The target is a PUA domain-containing protein from Pseudomonadota.

Target sequence: MTDSLILDVDEGKALAPGHSLLSIGVTAVEGDFERGEAVACRTADGREIARGLVNYSSPEARRIARKPSGEIEAILGNIDEPELIHRDNMVLR

Starting binder sequence: SLERLEYMMFKRMLLEIVLYLAGKSSVSKSVKKEAKDLFEEVKKERKASEDHKERLKEILKKQ

Modelled complex:
Amino acid sequence: MTDSLILDVDEGKALAPGHSLLSIGVTAVEGDFERGEAVACRTADGREIARGLVNYSSPEARRIARKPSGEIEAILGNIDEPELIHRDNMVLR
Amino acid sequence: SLERLEYMMFKRMLLEIVLYLAGKSSVSKSVKKEAKDLFEEVKKERKASEDHKERLKEILKKQ
């Protein structure tokens, strides 16, 4: 699976059942995807630690990576959800 | 309730199947459509549950 979100170390450690993935915890975005598509969540060394359905497309995710969720509307001109991946749409590996 | 637990377990299983299939070397259009349909369904249900919780809070404030 080539569509991926690369997590910082702290986000990778904190990812657990009930934990949604926030944009501030994402350091890089790989691949091309639309809202609602499946992506892998990887650590910097390439280890896949989760998969989920994204709330934002790859161009949108690139713009909000490393940004707090409170900045999403200002950056994108709209907001749908505050998380990149909601906990209900994510499976941990 | 048992019915709600069974439904939540069913949605969880469906999510796992969709994410497994999406991990194959090529992803068909039908798998992408199923993922999007699941995404929209879960979003609708979360929104409805939040509405119900808000209405319950208003009822309890009147007690």

Every structure and outcome here comes from computation, not from a laboratory measurement.

## Trial 1: L19Y

The starting design is the first incumbent, the design to beat. L19Y replaces Leu19 in the binder's first helix, which lies against the target's Arg51, Gly52, Leu53 and Val91 and makes a backbone hydrogen bond to Arg51. The predicted effect is strongly negative. The variant has no reliable placement on the target, so any explanation is an inference: a rigid phenol ring may not fit where leucine does.

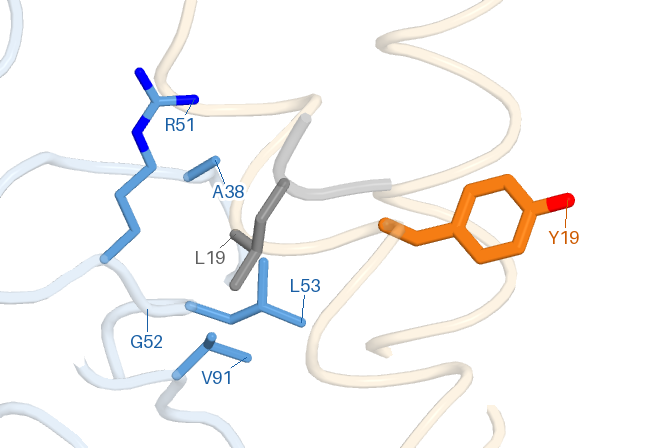
L19Y is laid onto the earlier pose near target Arg51, Leu53 and Val91, with the old side chain gray, the new one orange and target residues blue. Each close-up shows one of several predicted models, with close polar atoms joined by dashes; a bond that most other predictions lack is treated as absent in the text.

## Trial 2: L15H

One helical turn earlier, L15H changes a leucine that touches the target's Leu53, Asn89, Met90 and Val91. This substitution has a large negative effect, and the binder's position becomes uncertain. A polar imidazole is probably a poor match for this largely nonpolar patch, since burying polar atoms is costly unless they find hydrogen-bond partners.

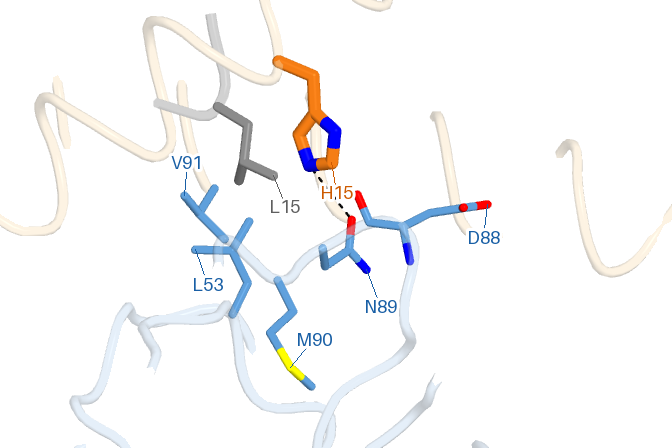
L15H is shown with target Leu53, Asn89, Met90 and Val91.

## Trial 3: L15F, G23E and V42F

L15F puts a nonpolar ring at the same site. With it come G23E, at a glycine that grazes target Met1 and Arg51, and V42F, at a second-helix valine just within reach of target Asp88 and Asn89. Together their predicted effect is negative, and no dependable complex emerges. All three add bulk, so crowding is plausible, but none can be singled out.

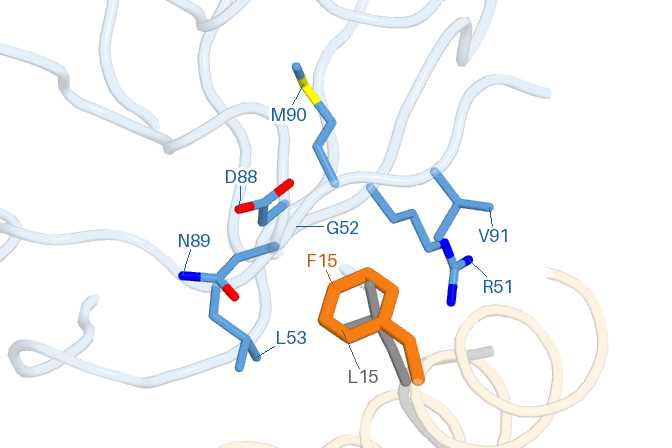
L15F appears among target residues including Leu53, Asn89 and Val91.

## Trial 4: E16V

The binder's Glu16 rests against target Val91, and E16V makes it shorter and nonpolar. The result is strongly negative, with no trustworthy arrangement of the chains. The old contact does not explain this, since valine seems a natural partner for valine. Glutamate's reach, charge or greater preference for helices may matter.

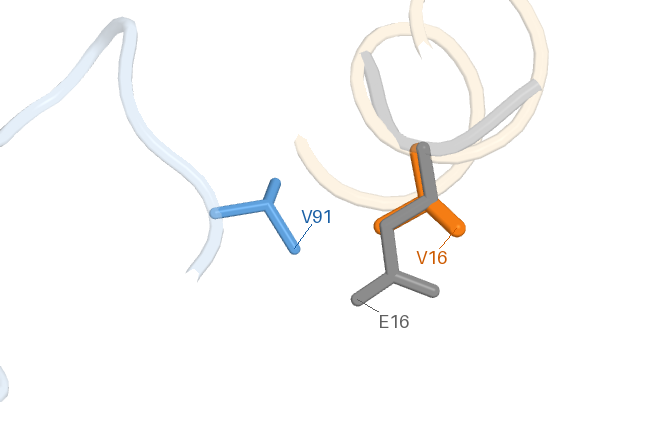
E16V is shown beside target Val91.

## Trial 5: L19D

L19D places a short acid where the binder's leucine meets target Arg51, Gly52, Leu53 and Val91. The prediction is negative by a wide margin and leaves the binding mode unresolved. Although aspartate could in principle pair with the arginine, it likely sacrifices nonpolar packing and brings a charge into a poorly hydrated spot.

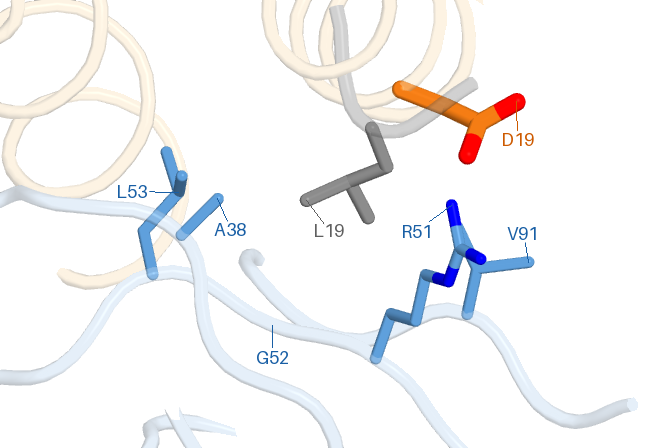
L19D is overlaid on the earlier pose with target Arg51, Gly52, Leu53 and Val91.

## Trial 6: L38Y, F39W and R46Y

In the second helix, L38Y changes a residue that only brushes target Leu53, while F39W enlarges a ring lying against target Gly36, Leu53, Val54 and Asn55. R46Y replaces a loop arginine that forms a salt bridge with target Glu81 and touches His86. The combined effect is negative, and the variant cannot be placed with confidence. Larger rings or the missing charge pair could be responsible.

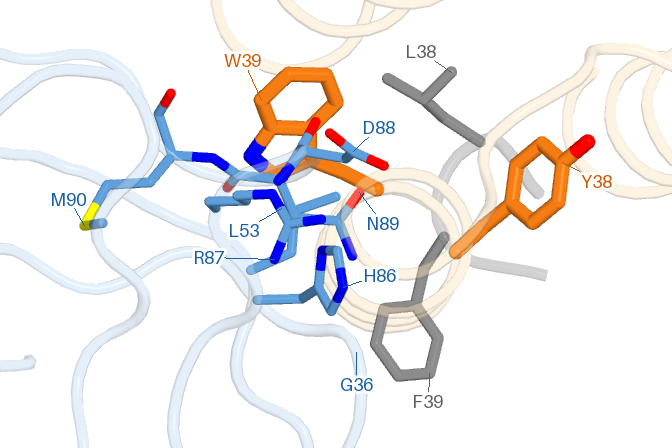
F39W and L38Y are laid onto the earlier pose near target Gly36, Leu53 and Asn89.

## Trial 7: F39N

F39N alone exchanges the ring beside target Gly36 and Leu53 through Asn55 for a small polar amide. Its predicted effect is negative. There are no reliable new contacts to inspect, but asparagine presumably covers too little of the surface that phenylalanine occupies.

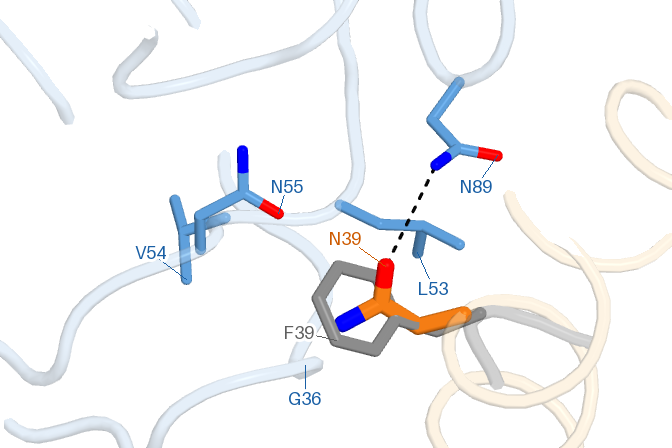
F39N is shown with target Gly36, Leu53, Val54 and Asn55.

## Trial 8: F39P

F39P replaces that same phenylalanine, the neighbor of target Gly36 and Leu53, with proline. Here the effect is strongly negative, and the complex is poorly defined. Proline lacks the backbone NH used in helical hydrogen bonding, so it may distort the second helix as well as removing the ring.

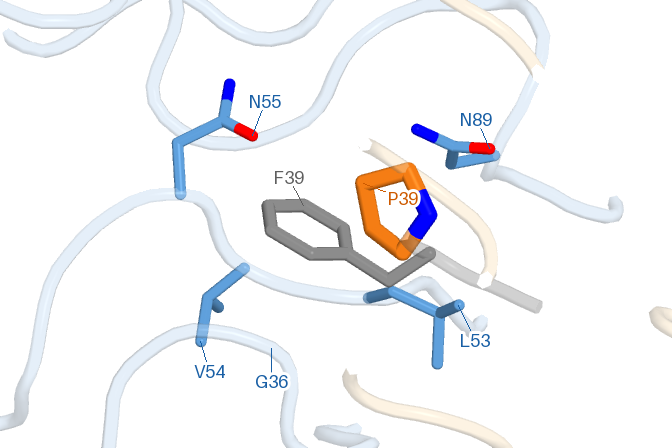
F39P appears beside target Gly36, Leu53, Val54 and Asn55.

## Trial 9: A35D

Ala35, in the binder's second helix, makes only glancing contact with target Gly36 and Leu53. A35D adds a carboxylate there. A large negative effect follows, with no convincing placement of the binder. A lightly touching residue can still be constrained: there may be little room or water for a charge so close to the target's leucine.

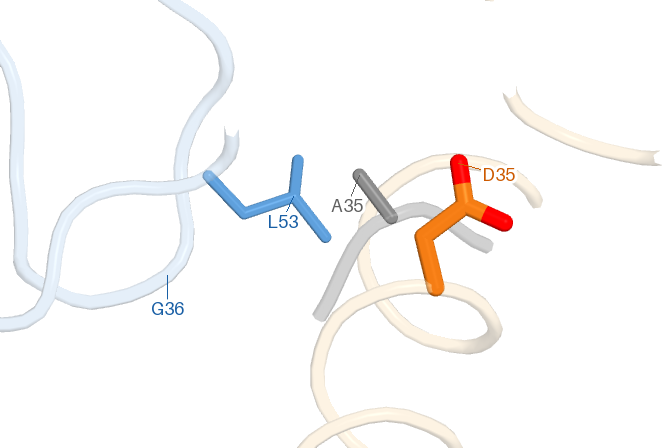
A35D is overlaid on the earlier pose next to target Gly36 and Leu53.

## Trial 10: R12N, E16Q and L19A

R12N shortens an arginine that hydrogen-bonds to the backbone of target Met90. E16Q neutralizes the glutamate beside target Val91, and L19A trims the leucine covering target Arg51 through Leu53 and Val91. The predicted effect is strongly negative, and the chains have no dependable arrangement. Lost reach and packing along the first helix are likely causes, though the substitutions cannot be separated. The starting design remains the incumbent.

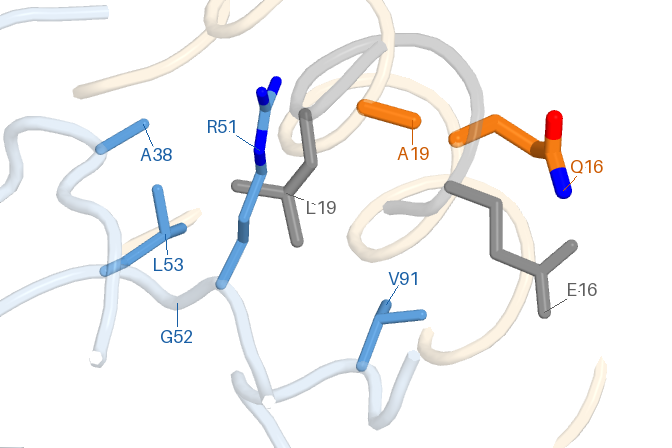
L19A and E16Q are shown with target Arg51, Leu53 and Val91.

## Trial 11: L15I, F39H and K47V

L15I reshapes the leucine touching target Leu53, Asn89, Met90 and Val91. F39H changes the ring against target Gly36, Leu53, Val54 and Asn55, and K47V alters a loop residue with no consistent target contact. The predicted effect is positive, and all three enter the incumbent.

The binder's Ile15 retains only the contact with Asn89. Its His39 still lies against target Gly36 and Leu53 and now hydrogen-bonds to Asn55 and the backbone of Val54, while binder Val47 finds no steady partner. Elsewhere, binder Arg12 gains a hydrogen bond to the backbone of target Asp88, and binder Lys36 meets target Gly36 and Glu37. Histidine may suit its site by combining a flat ring with polar atoms, but the credit belongs to the set.

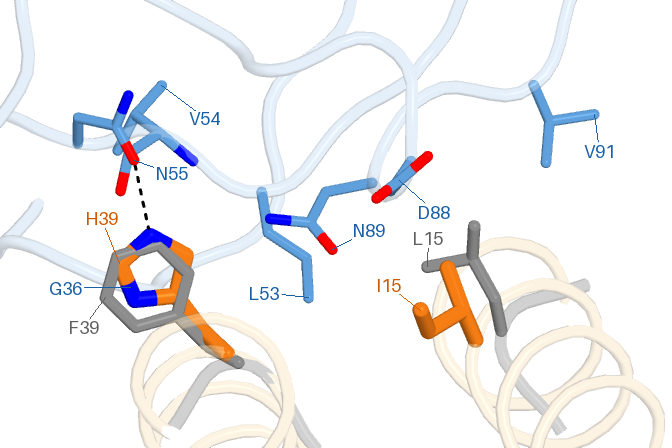
F39H and L15I appear with target Gly36, Leu53, Val54, Asn55 and Asn89.

## Trial 12: M8E

M8E puts an acid in place of a first-helix methionine that has no lasting contact with the target. The effect comes out positive, so Glu8 is carried forward.

The new residue has no steady target partner either, but the interface shifts. Binder Lys11 forms a salt bridge with target Asp88, and binder Ile15 picks up target Leu53 and Val91. Meanwhile the binder loses Arg12's hydrogen bond to target Asp88, Leu19's contact with target Ala38 and Lys36's salt bridge with target Glu34. The benefit seems indirect: Glu8 sits about a turn from Lys11 and might orient it or stabilize the helix.

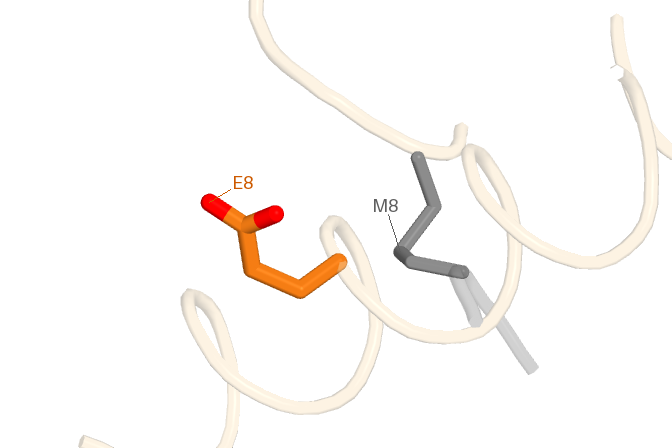
M8E is shown with the old binder laid onto the new pose and no target residue near enough to draw.

## Trial 13: I15M

The incumbent's Ile15 touches target Leu53, Asn89 and Val91, and I15M makes it longer and unbranched. The predicted effect is strongly negative.

Met15 keeps target Asn89 and Val91 but loses Leu53. The salt bridge from binder Lys11 to target Asp88 disappears, as does the hydrogen bond from binder Lys36 to the backbone of target Gly36. Binder Leu19 trades target Met90 for Ala38. Being nonpolar is apparently not enough at position 15, where a compact, branched shape may help seat both helices.

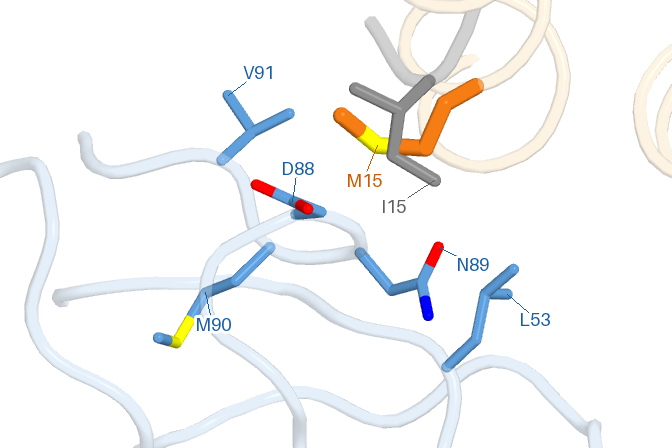
I15M is shown among target Leu53, Asp88, Asn89, Met90 and Val91.

## Trial 14: R12Q, E16H and L19F

R12Q replaces the arginine bonded to target Met90's backbone, and E16H the glutamate against target Val91. L19F puts a ring where leucine meets target Arg51, Gly52, Leu53, Met90 and Val91. The set has a large negative effect and gives no credible bound arrangement. This agrees with L19Y in suggesting that rings fit poorly at position 19, although either accompanying substitution could contribute.

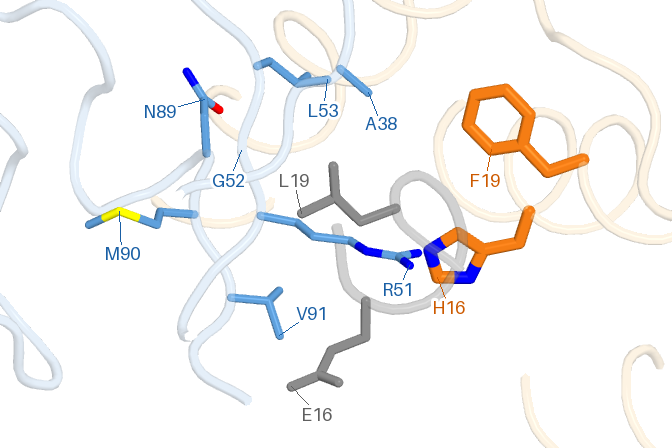
L19F and E16H are laid onto the earlier pose near target Arg51, Leu53, Met90 and Val91.

## Trial 15: I15F

I15F introduces an aromatic side chain where isoleucine contacts target Leu53, Asn89 and Val91. The outcome is strongly negative, leaving the binder's location in doubt. Unlike trial 3, this isolates phenylalanine at position 15. Alongside the histidine and methionine results, it suggests a site that selects for branched aliphatic shape.

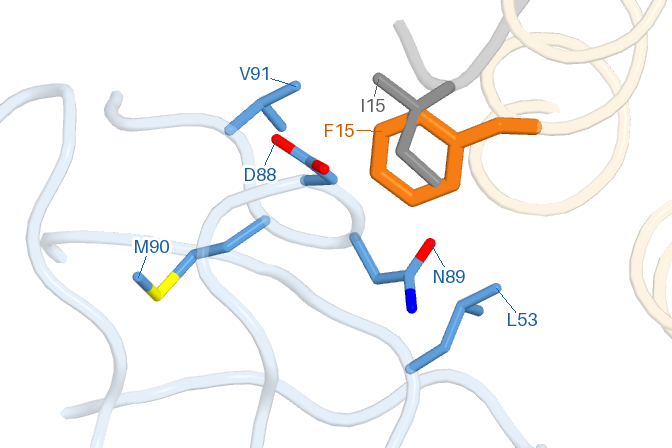
I15F appears with target Leu53, Asn89, Met90 and Val91.

## Trial 16: E40F

Glu40, in the binder's second helix, has no regular contact with the target, and E40F turns it into a large nonpolar residue. The predicted effect is positive, and Phe40 joins the incumbent.

The ring settles against target Leu53 and Asn89, while binder Lys43 gains contact with target Asp88. Phenylalanine probably extends the buried surface around the target's Leu53. The side chain that fares poorly at position 15 appears to have room here.

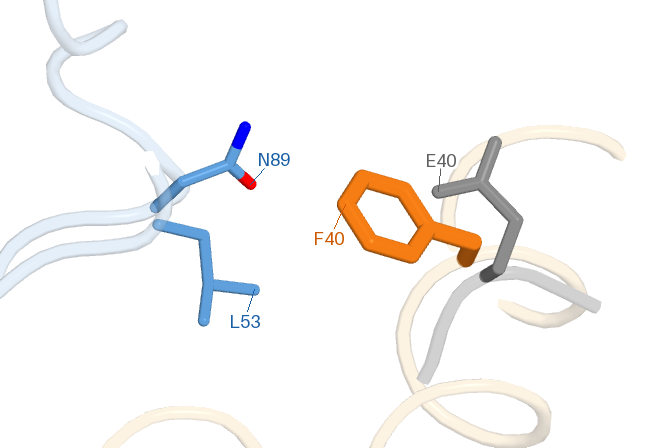
E40F is shown beside target Leu53 and Asn89.

## Trial 17: Y20E

Y20E replaces a first-helix tyrosine that makes no sustained target contact. The predicted effect is essentially neutral, and the incumbent keeps Tyr20. Glu20 only skims target Arg51 and Arg93, and such a loose approach between opposite charges probably offers little in water.

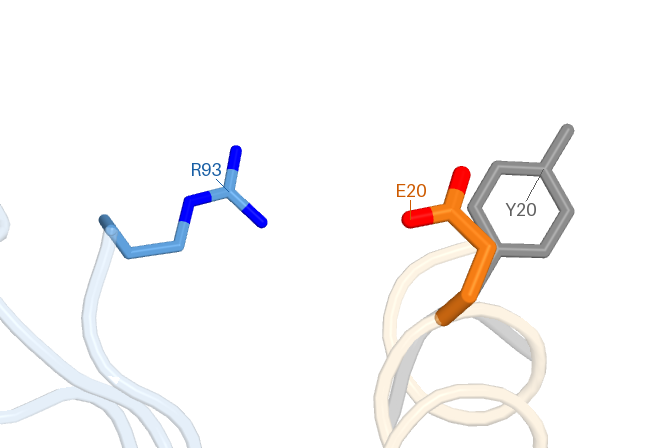
Y20E is shown near target Arg93.

## The final design

The best design is the one from trial 16, carrying M8E, L15I, F39H, E40F and K47V. Relative to the start, their combined predicted effect is strongly positive, and the interface is modelled with confidence.

Final binder sequence: SLERLEYEMFKRMLIEIVLYLAGKSSVSKSVKKEAKDLHFEVKKERVASEDHKERLKEILKKQ

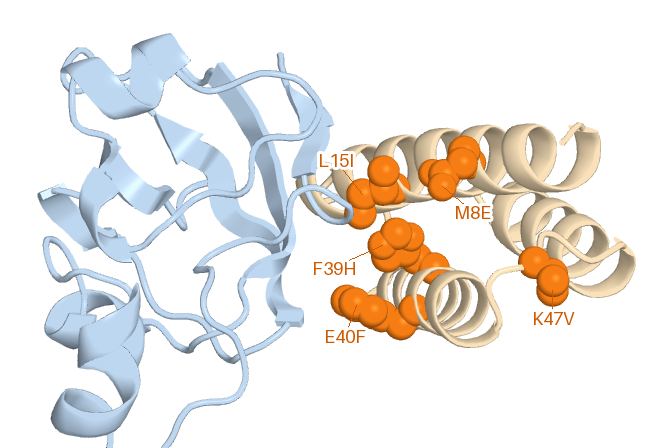
The whole final complex is shown with the target pale blue, the binder pale orange and side chains that differ from the start as orange spheres.

## What this target wants from a binder

The predictions favor a pair of helices covering the target's strand residues Leu53 and Val91 and the nearby loop residue Asn89. On the binder's first helix, that means branched aliphatic side chains: isoleucine or leucine at 15 and leucine at 19, with Val18 also touching target Leu53. Binder Glu16, against target Val91, is favored over valine. On the second helix, phenylalanine at 40 extends the packing, and position 39 accommodates a modest ring, either phenylalanine or histidine, though histidine is never tested alone.

Polar contacts surround this center. In the final model, binder Lys11 pairs with target Asp88, binder Arg12 bonds to the backbone of target Arg87 and Met90, and binder Lys36 to that of target Gly36. The binder's His39 and Lys43 both hydrogen-bond to target Asn89, although their partners differ in earlier models. Glutamate at binder position 8 appears to help indirectly.

The predictions argue against aromatic rings or methionine at binder position 15, tyrosine or aspartate at 19, aspartate at 35, and asparagine or proline at 39. They favor keeping the central side chains compact and adding nonpolar surface beside them, as at position 40.